Changing a nanobody's interface with a CBM6 domain-containing protein

The target, from Streptosporangiales, has this sequence: MGAVPVVGEATAAPEGYVFAYQGSPTWVLVTMTAARRPDAYEVDLTTRDGRKVKLGNMTVQDGRGTWGATIPVAVHDILVLRFHTPGRDLLARFS

The starting nanobody binder has this one: QVQLVESGGGLVQAGGSLRLSCAASGFTSSNYVAAWYRQAPGKEREWVAAIFSGGGPPRYADSVKGRFTISRDNAKNTVYLQMNSLKPEDTAVYYCNVLVPGAGFFIDPYWGQGTQVTVSA

Co-folded model of the target and the binder:
């Protein structure tokens, strides 16, 4: 599984990447490289069968940052990670 | 080349404490997950704790929550596992694991050789 771009929902502009690692537990790592304000995000995951899982809150500094979480599903069950901010959302859509 | 060396294992009585260290060398990434796993005789390796380089909250297996604390010292490039209130069921070889985003956007796993923890009744 390669990295999945994090893009603005409205702009489709790349702002970072999600890396997923299938293990026990399964991990996601987020690297933001060109994030726009605001600097704080509430992160959730939607599975292919429609379940939504809160992963926690991410902050970045000067448009950059790393963050991670365990997830309760296999990598192939991930549909999308959504990063909620006031006024806009970002997303990383898994194929 | 990344090398991980665990230390701090030993024999301790139930209720006691140990602090494990995982010293990393050859490690240059600012984005990683560091974790501890353990394997008791006759059992599968199990995850214990993890810490993310970006400062997100550490994560713990239910069996160790409230007793174990994972931390890191970036200046020493070292990850720690403080183990308190140890029980005989904590007896295992403890392994350090680091997951690093690598070339081609894949994650490369690295493992140490392990340190033995033995908890006597």
């Amino acid at each position: 599984m390669g990295a999945v771009p994090v893009v603005g929902e409205a702009t489709a502009a790349p702002e970072g990447y999600v890396f997923a690692y299938q293990g026990s537990p399964t991990w996601v790592l987020v690297t933001m490289t060109a994030a726009r304000r605001p600097d704080a995000y509430e992160v959730d995951l939607t599975t292919r069968d429609g379940r939504k899982v809160k992963l926690g809150n991410m902050t970045v500094q000067d448009g950059r940052g790393t963050w991670g979480a365990t997830i309760p599903v296999a990598v192939h069950d991930i549909l999308v990670l959504r990063f909620h901010t006031p006024g806009r959302d970002l997303l990383a859509r898994f194929s | 080349q990344v090398q991980l060396v665990e230390s701090g294992g030993g024999l301790v009585q139930a209720g006691g404490s140990l602090r494990l260290s995982c010293a990393a060398s050859g490690f240059t990434s600012s984005n990683y997950v560091a974790a501890w796993y353990r394997q008791a005789p006759g059992k599968e390796r199990e995850w214990v704790a993890a810490i993310f380089s970006g400062g997100g909250p550490p994560r713990y297996a239910d069996s160790v929550k409230g007793r174990f604390t994972i931390s890191r010292d970036n200046a020493k490039n070292t990850v720690y596992l403080q183990m308190n209130s140890l029980k005989p069921e904590d007896t295992a070889v403890y392994y350090c694991n680091v997951l690093v985003p690598g070339a081609g956007f894949f994650i490369d796993p690295y493992w140490g050789q392990g340190t033995q923890v033995t908890v006597s009744a």

The site is mostly β-strand, with residues numbered sequentially along each chain rather than by an antibody scheme. The binder's CDR1, CDR2 and framework gather around target Trp27 and Leu29, with hydrogen bonds to Thr66 nearby. CDR3 covers target Phe19 and Tyr21 and reaches the N-terminus. Every structure and every effect on binding here comes from computation, not experiment. Each mutant changes the working design, the best binder so far.

Is binding preserved in the p.Gly54Tyr/p.Arg59Asn mutant? No, it is predicted to fall. In CDR2, Gly54 hydrogen-bonds through its backbone to target Thr66, while Arg59 only grazes the target around Thr70. The mutant cannot be placed reliably, but a ring may fit poorly where glycine lies so close.

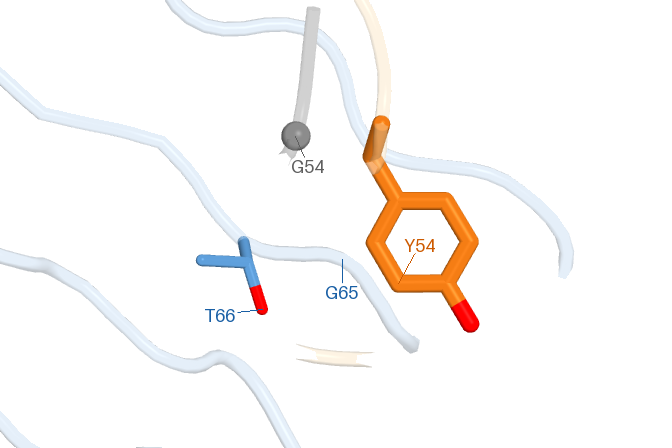
Binder p.Gly54Tyr beside target Gly65 and Thr66, with the old side chain gray, the new one orange and target residues blue. In every panel, a dashed line is a polar contact in that particular model; the description keeps to bonds found in a majority of the models.

Does p.Gly54Leu/p.Leu99Phe damage the interface? Yes, predicted binding suffers badly. Position 54 again gains bulk, and CDR3's Leu99, which rests against target Tyr21 and Trp27, becomes a larger ring. No trustworthy arrangement emerges, and crowding at either spot could be responsible.

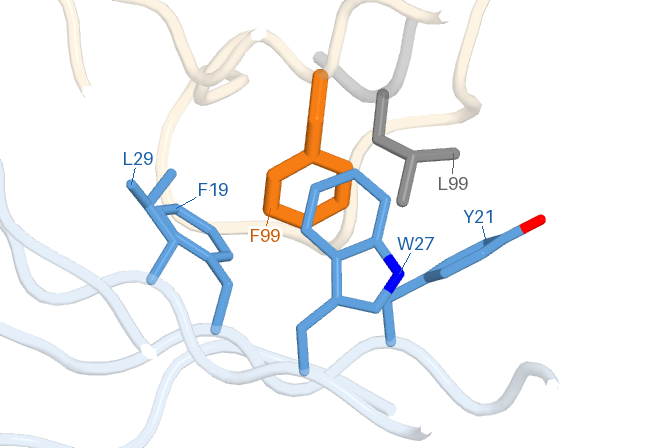
Binder p.Leu99Phe with target Phe19, Tyr21, Trp27 and Leu29.

Gain, loss or no change from p.Phe52Tyr? A large predicted loss. This CDR2 ring sits against target Trp27, Leu29, Gly68 and Ala69. The added hydroxyl may be hard to accommodate in this design, though the model is too uncertain to show why.

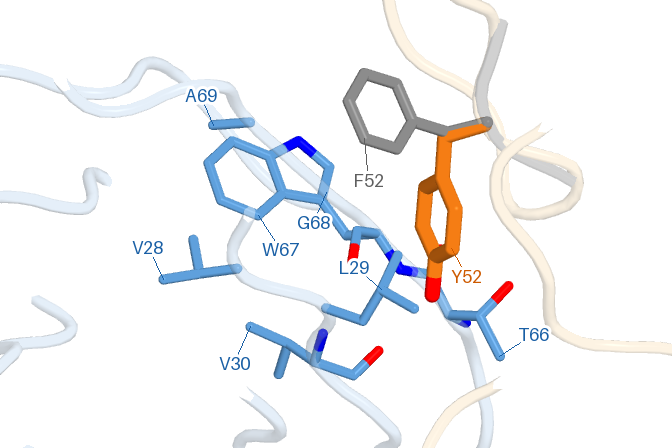
Binder p.Phe52Tyr, overlaid on the earlier pose, near target Leu29, Gly68 and Ala69.

How does p.Leu99Lys/p.Phe105Asn look for binding? Poor: modelled binding deteriorates. Besides Leu99's aromatic contacts, CDR3 offers Phe105, which lies against target Gly2, Ala3, Tyr17 and Phe19. Charged and polar replacements probably suit these oily surfaces less well, although their positions are unresolved.

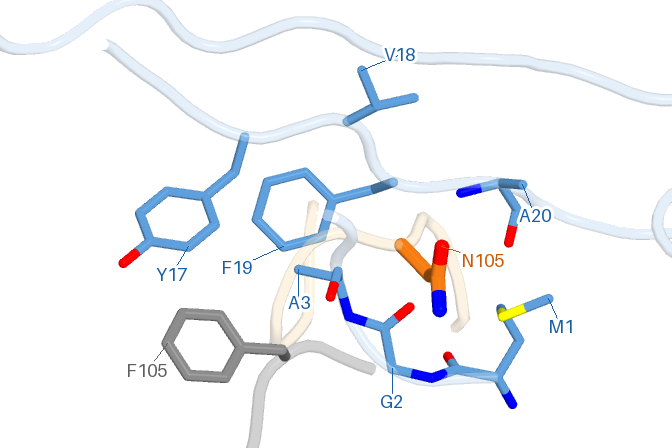
Binder p.Phe105Asn, overlaid on the earlier pose, near target Ala3, Tyr17 and Phe19.

Does p.Ile107Glu/p.Pro109Trp weaken the interaction? Yes, it is expected to. In CDR3, Ile107 covers target Phe19, Ala20 and Tyr21, and Pro109 also meets Tyr21. The mutant has no dependable fit; burying a charge or making room for tryptophan could each be costly.

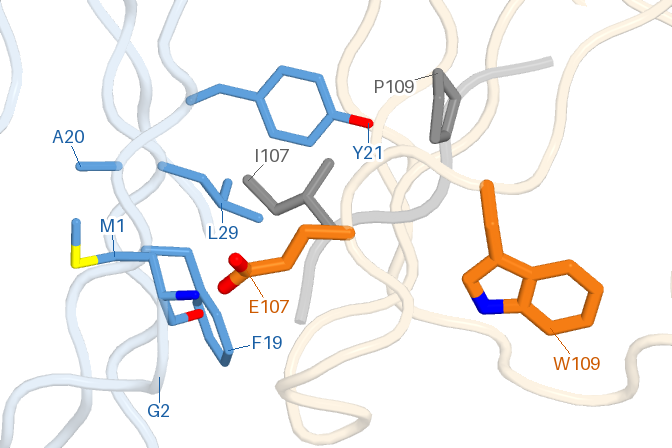
Binder p.Ile107Glu/p.Pro109Trp with target Phe19, Ala20 and Tyr21.

Is binding preserved with p.Arg59Glu/p.Pro101Ala? Preserved and greatly improved, the prediction says. Where Arg59 only brushed the surface, Glu59 settles against target Thr70 and hydrogen-bonds to it. In CDR3, Ala101 keeps proline's contact with target Phe19 but gives up Leu29. Binder Ala35 now reaches target Trp27, while binder Phe105 leaves target Gly2. A carboxylate is a good partner for threonine's hydroxyl, but either change could drive the gain. Both enter the working design.

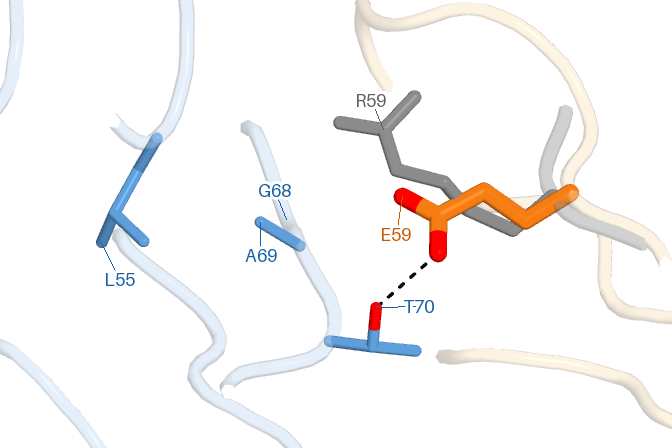
Binder p.Arg59Glu with target Leu55, Gly68, Ala69 and Thr70.

Does p.Val33Tyr/p.Ala50Leu harm the interface? Yes, severely in the model. Val33 in CDR1 and Ala50 in CDR2 both touch target Trp27, and Val33 also meets Leu29. The mutant finds no convincing placement, perhaps because larger side chains fill space the tryptophan needs.

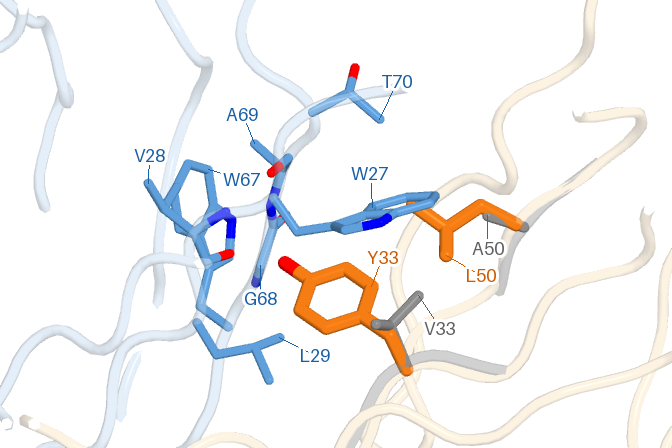
Binder p.Val33Tyr/p.Ala50Leu, overlaid on the earlier pose, near target Trp27 and Leu29.

Gain, loss or no change from p.Phe52Tyr, now alongside Glu59 and Ala101? A large computed loss. Tyr52 hydrogen-bonds to the backbone of target Trp67 and keeps Leu29 and Gly68, but leaves Trp27 and Ala69. The binder shifts, and its Ala35, Trp47 and Leu99 also lose target Trp27. The new bond seems poor compensation for that hydrophobic contact.

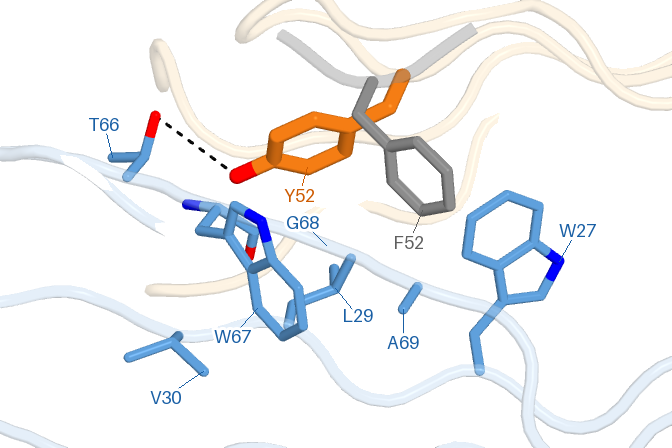
Binder p.Phe52Tyr with target Trp27, Leu29, Trp67 and Gly68.

How does p.Ala35Gly/p.Ile107Pro look? Very poor, with predicted binding sharply down. Glycine removes the CDR1 methyl group touching target Trp27. Proline replaces an isoleucine that now spans target Phe19, Ala20, Tyr21 and Leu29, and restricts the backbone. Either could loosen the fit, but the new contacts are uncertain.

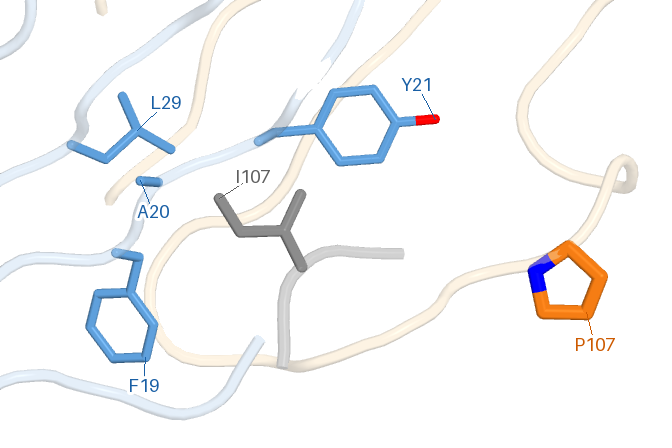
Binder p.Ile107Pro, overlaid on the earlier pose, near target Phe19, Ala20, Tyr21 and Leu29.

Does p.Phe52Leu/p.Ser53Leu weaken the interaction? Yes, greatly, according to the calculation. Leucine lacks the flat face Phe52 presents to the patch around target Trp27, and it adds bulk where Ser53 skims target Thr66. Without a reliable structure, both remain possible explanations.

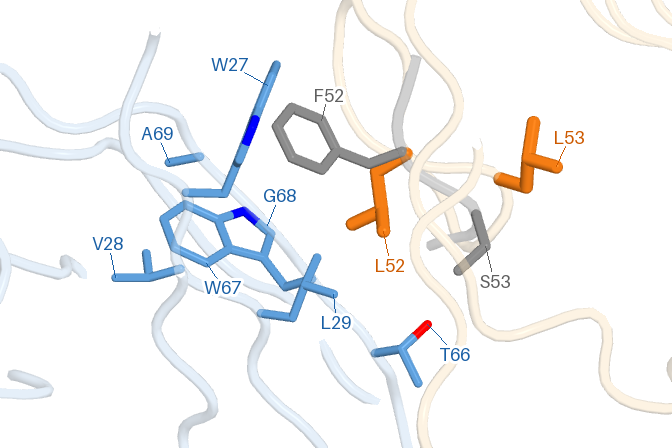
Binder p.Phe52Leu/p.Ser53Leu, overlaid on the earlier pose, near target Trp27, Leu29 and Thr66.

Is binding preserved in p.Val33Met/p.Ile107Phe? No, it is predicted to drop steeply. Both original residues touch target Leu29, and both replacements are hydrophobic but larger. The binder's placement becomes doubtful, suggesting that shape matters as well as oiliness in at least one spot.

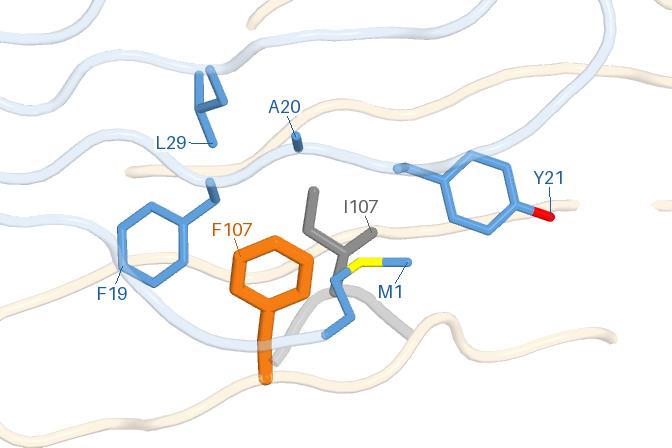
Binder p.Ile107Phe with target Phe19, Ala20, Tyr21 and Leu29.

Does p.Gly55Ser damage the interface? No, it likely benefits binding in the model. CDR2's Gly55 makes a backbone-to-backbone hydrogen bond with target Thr66. Serine keeps it and adds a bond to the backbone of target Thr59, so its small hydroxyl appears to reach a new partner without disturbing the old one. Ser55 joins the working design.

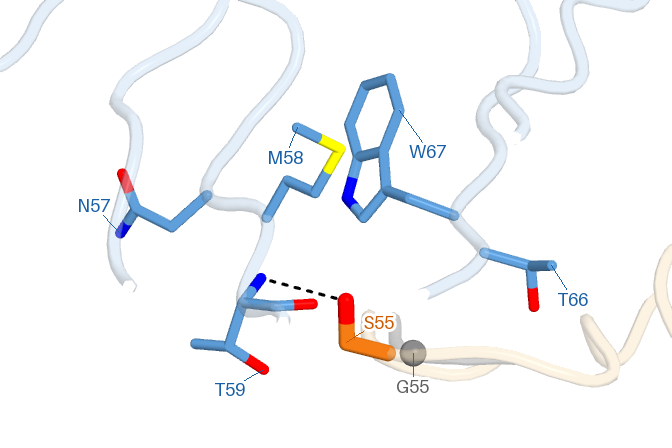
Binder p.Gly55Ser with target Thr59 and Thr66.

Gain, loss or no change from p.Phe52Tyr/p.Gly102Asn? A predicted gain. This time Tyr52 retains phenylalanine's contacts with target Trp27, Leu29, Gly68 and Ala69, and hydrogen-bonds to the backbone of Thr70. Framework Tyr37 gains a bond to target Trp27. In CDR3, Asn102 only grazes target Phe19, as glycine did. Ser55 or Asn102 may let the tyrosine fit where it previously did not, but the contacts do not show how, and neither new change can be credited alone. Both are carried forward.

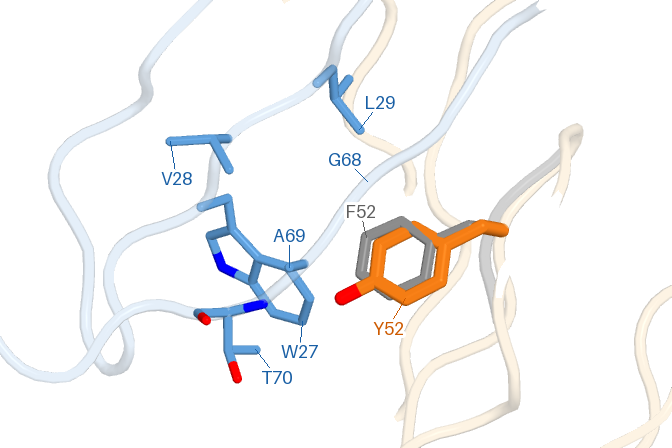
Binder p.Phe52Tyr with target Trp27, Leu29, Gly68, Ala69 and Thr70.

How does p.Gly104Asn look for binding? Unremarkable, with computed binding about the same. Neither residue makes lasting contact with the target from this CDR3 position, which probably explains the tolerance. The working design keeps glycine.

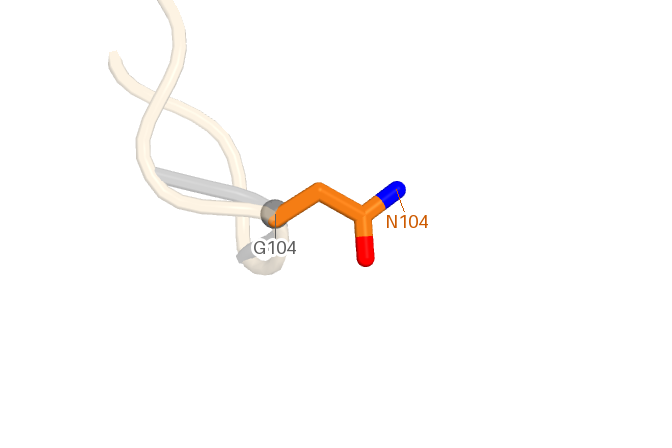
Binder p.Gly104Asn, with no target residue close enough to draw.

Does p.Pro57Ala/p.Phe106Thr weaken the interaction? No, it is essentially unaffected in the prediction. CDR2 position 57 has no steady target contact either way. In CDR3, Phe106 lies against target Met1 and Gly2, whereas threonine just brushes Phe19. Binder Ser55 gains contact with target Thr59, while the hydrogen bonds from binder Tyr37 to target Trp27 and binder Phe105 to target Ala3 disappear. These seem to matter little on balance, and neither change is kept.

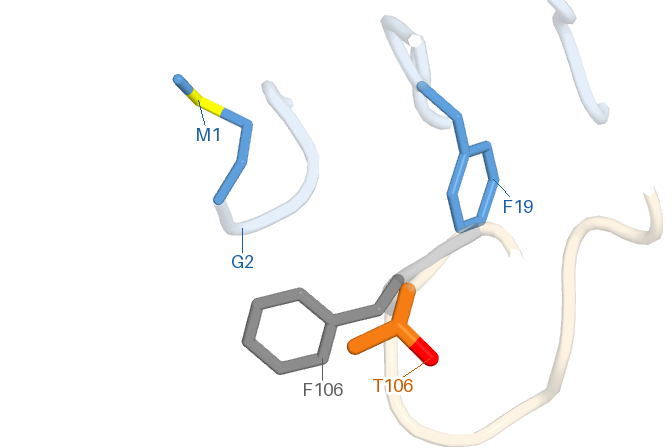
Binder p.Phe106Thr with target Met1, Gly2 and Phe19.

Is binding preserved with p.Gly104Asn/p.Phe106Thr? Yes, predicted binding is essentially preserved. Asn104 stays clear of the target, and Thr106 again gives up the N-terminal contacts. Binder Phe105 also loses target Phe19 and its backbone bond to Ala3. This edge of the interface appears forgiving, and the working design stays as it is.

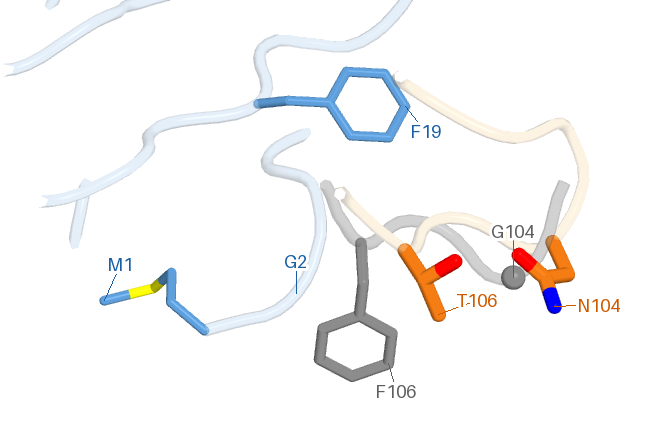
Binder p.Gly104Asn/p.Phe106Thr with target Met1, Gly2 and Phe19.

Does p.Asn31Phe/p.Gly54Pro hurt the interface? Yes, binding is expected to suffer heavily. CDR1's Asn31 hydrogen-bonds to target Thr31 and the Val30 backbone, which phenylalanine's ring cannot do. Proline constrains the backbone where Gly54 bonds to target Thr66. Either might undo this polar region, though the mutant's position is unclear.

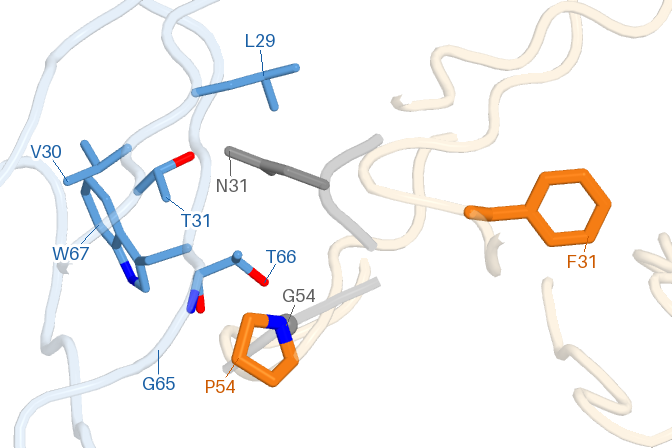
Binder p.Asn31Phe/p.Gly54Pro, overlaid on the earlier pose, near target Val30, Thr31 and Thr66.

Gain, loss or no change from p.Tyr52Arg/p.Ile107Pro? A large modelled loss. Arginine brings charge to the ring's place beside target Trp27 and Leu29, while proline again replaces the isoleucine over target Phe19 and Tyr21. No credible complex results, and either change could plausibly disrupt hydrophobic contact.

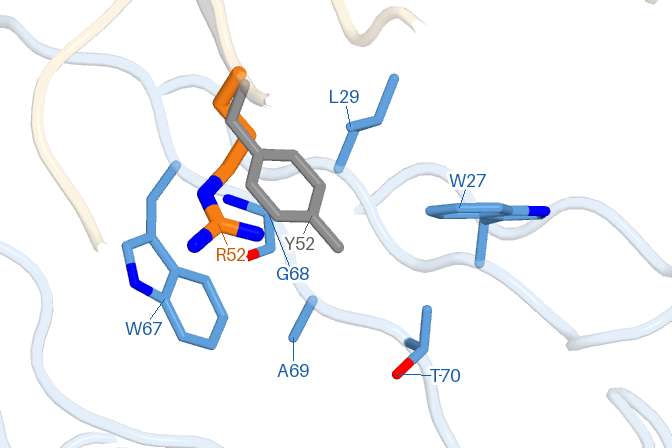
Binder p.Tyr52Arg, overlaid on the earlier pose, near target Trp27, Leu29 and Thr70.

The best design overall carries p.Phe52Tyr/p.Gly55Ser/p.Arg59Glu/p.Pro101Ala/p.Gly102Asn. It has a confidently modelled interface and is predicted to bind far better than the starting nanobody.

Its sequence is: QVQLVESGGGLVQAGGSLRLSCAASGFTSSNYVAAWYRQAPGKEREWVAAIYSGSGPPEYADSVKGRFTISRDNAKNTVYLQMNSLKPEDTAVYYCNVLVANAGFFIDPYWGQGTQVTVSA

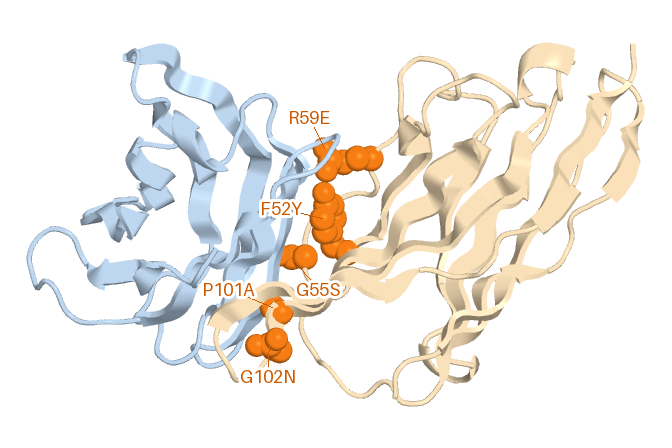
The whole final complex, with the target pale blue, the binder pale orange and side chains that differ from the start as orange spheres.

For this target, the predictions favor a close hydrophobic fit around its Trp27 and Leu29: small binder residues at 33, 35 and 50, framework Trp47, and an aromatic ring at 52. Tyrosine there is favored only in the design that also has Ser55 and Asn102. Over target Phe19 and Tyr21, they favor the binder's aliphatic Leu99, Ala101, Ile107 and Pro109.

Around that core, the favored polar partners are binder Asn31 for target Thr31, Gly54 and Ser55 for target Thr66, Ser55 again for target Thr59, and Glu59 for target Thr70. Binder positions 57, 104 and 106 tolerate the changes tried. The predictions argue against bulk at 33, 50 or 54, charge in the hydrophobic core, and proline at 54 or 107, although those warnings all come from paired changes whose separate effects are unknown.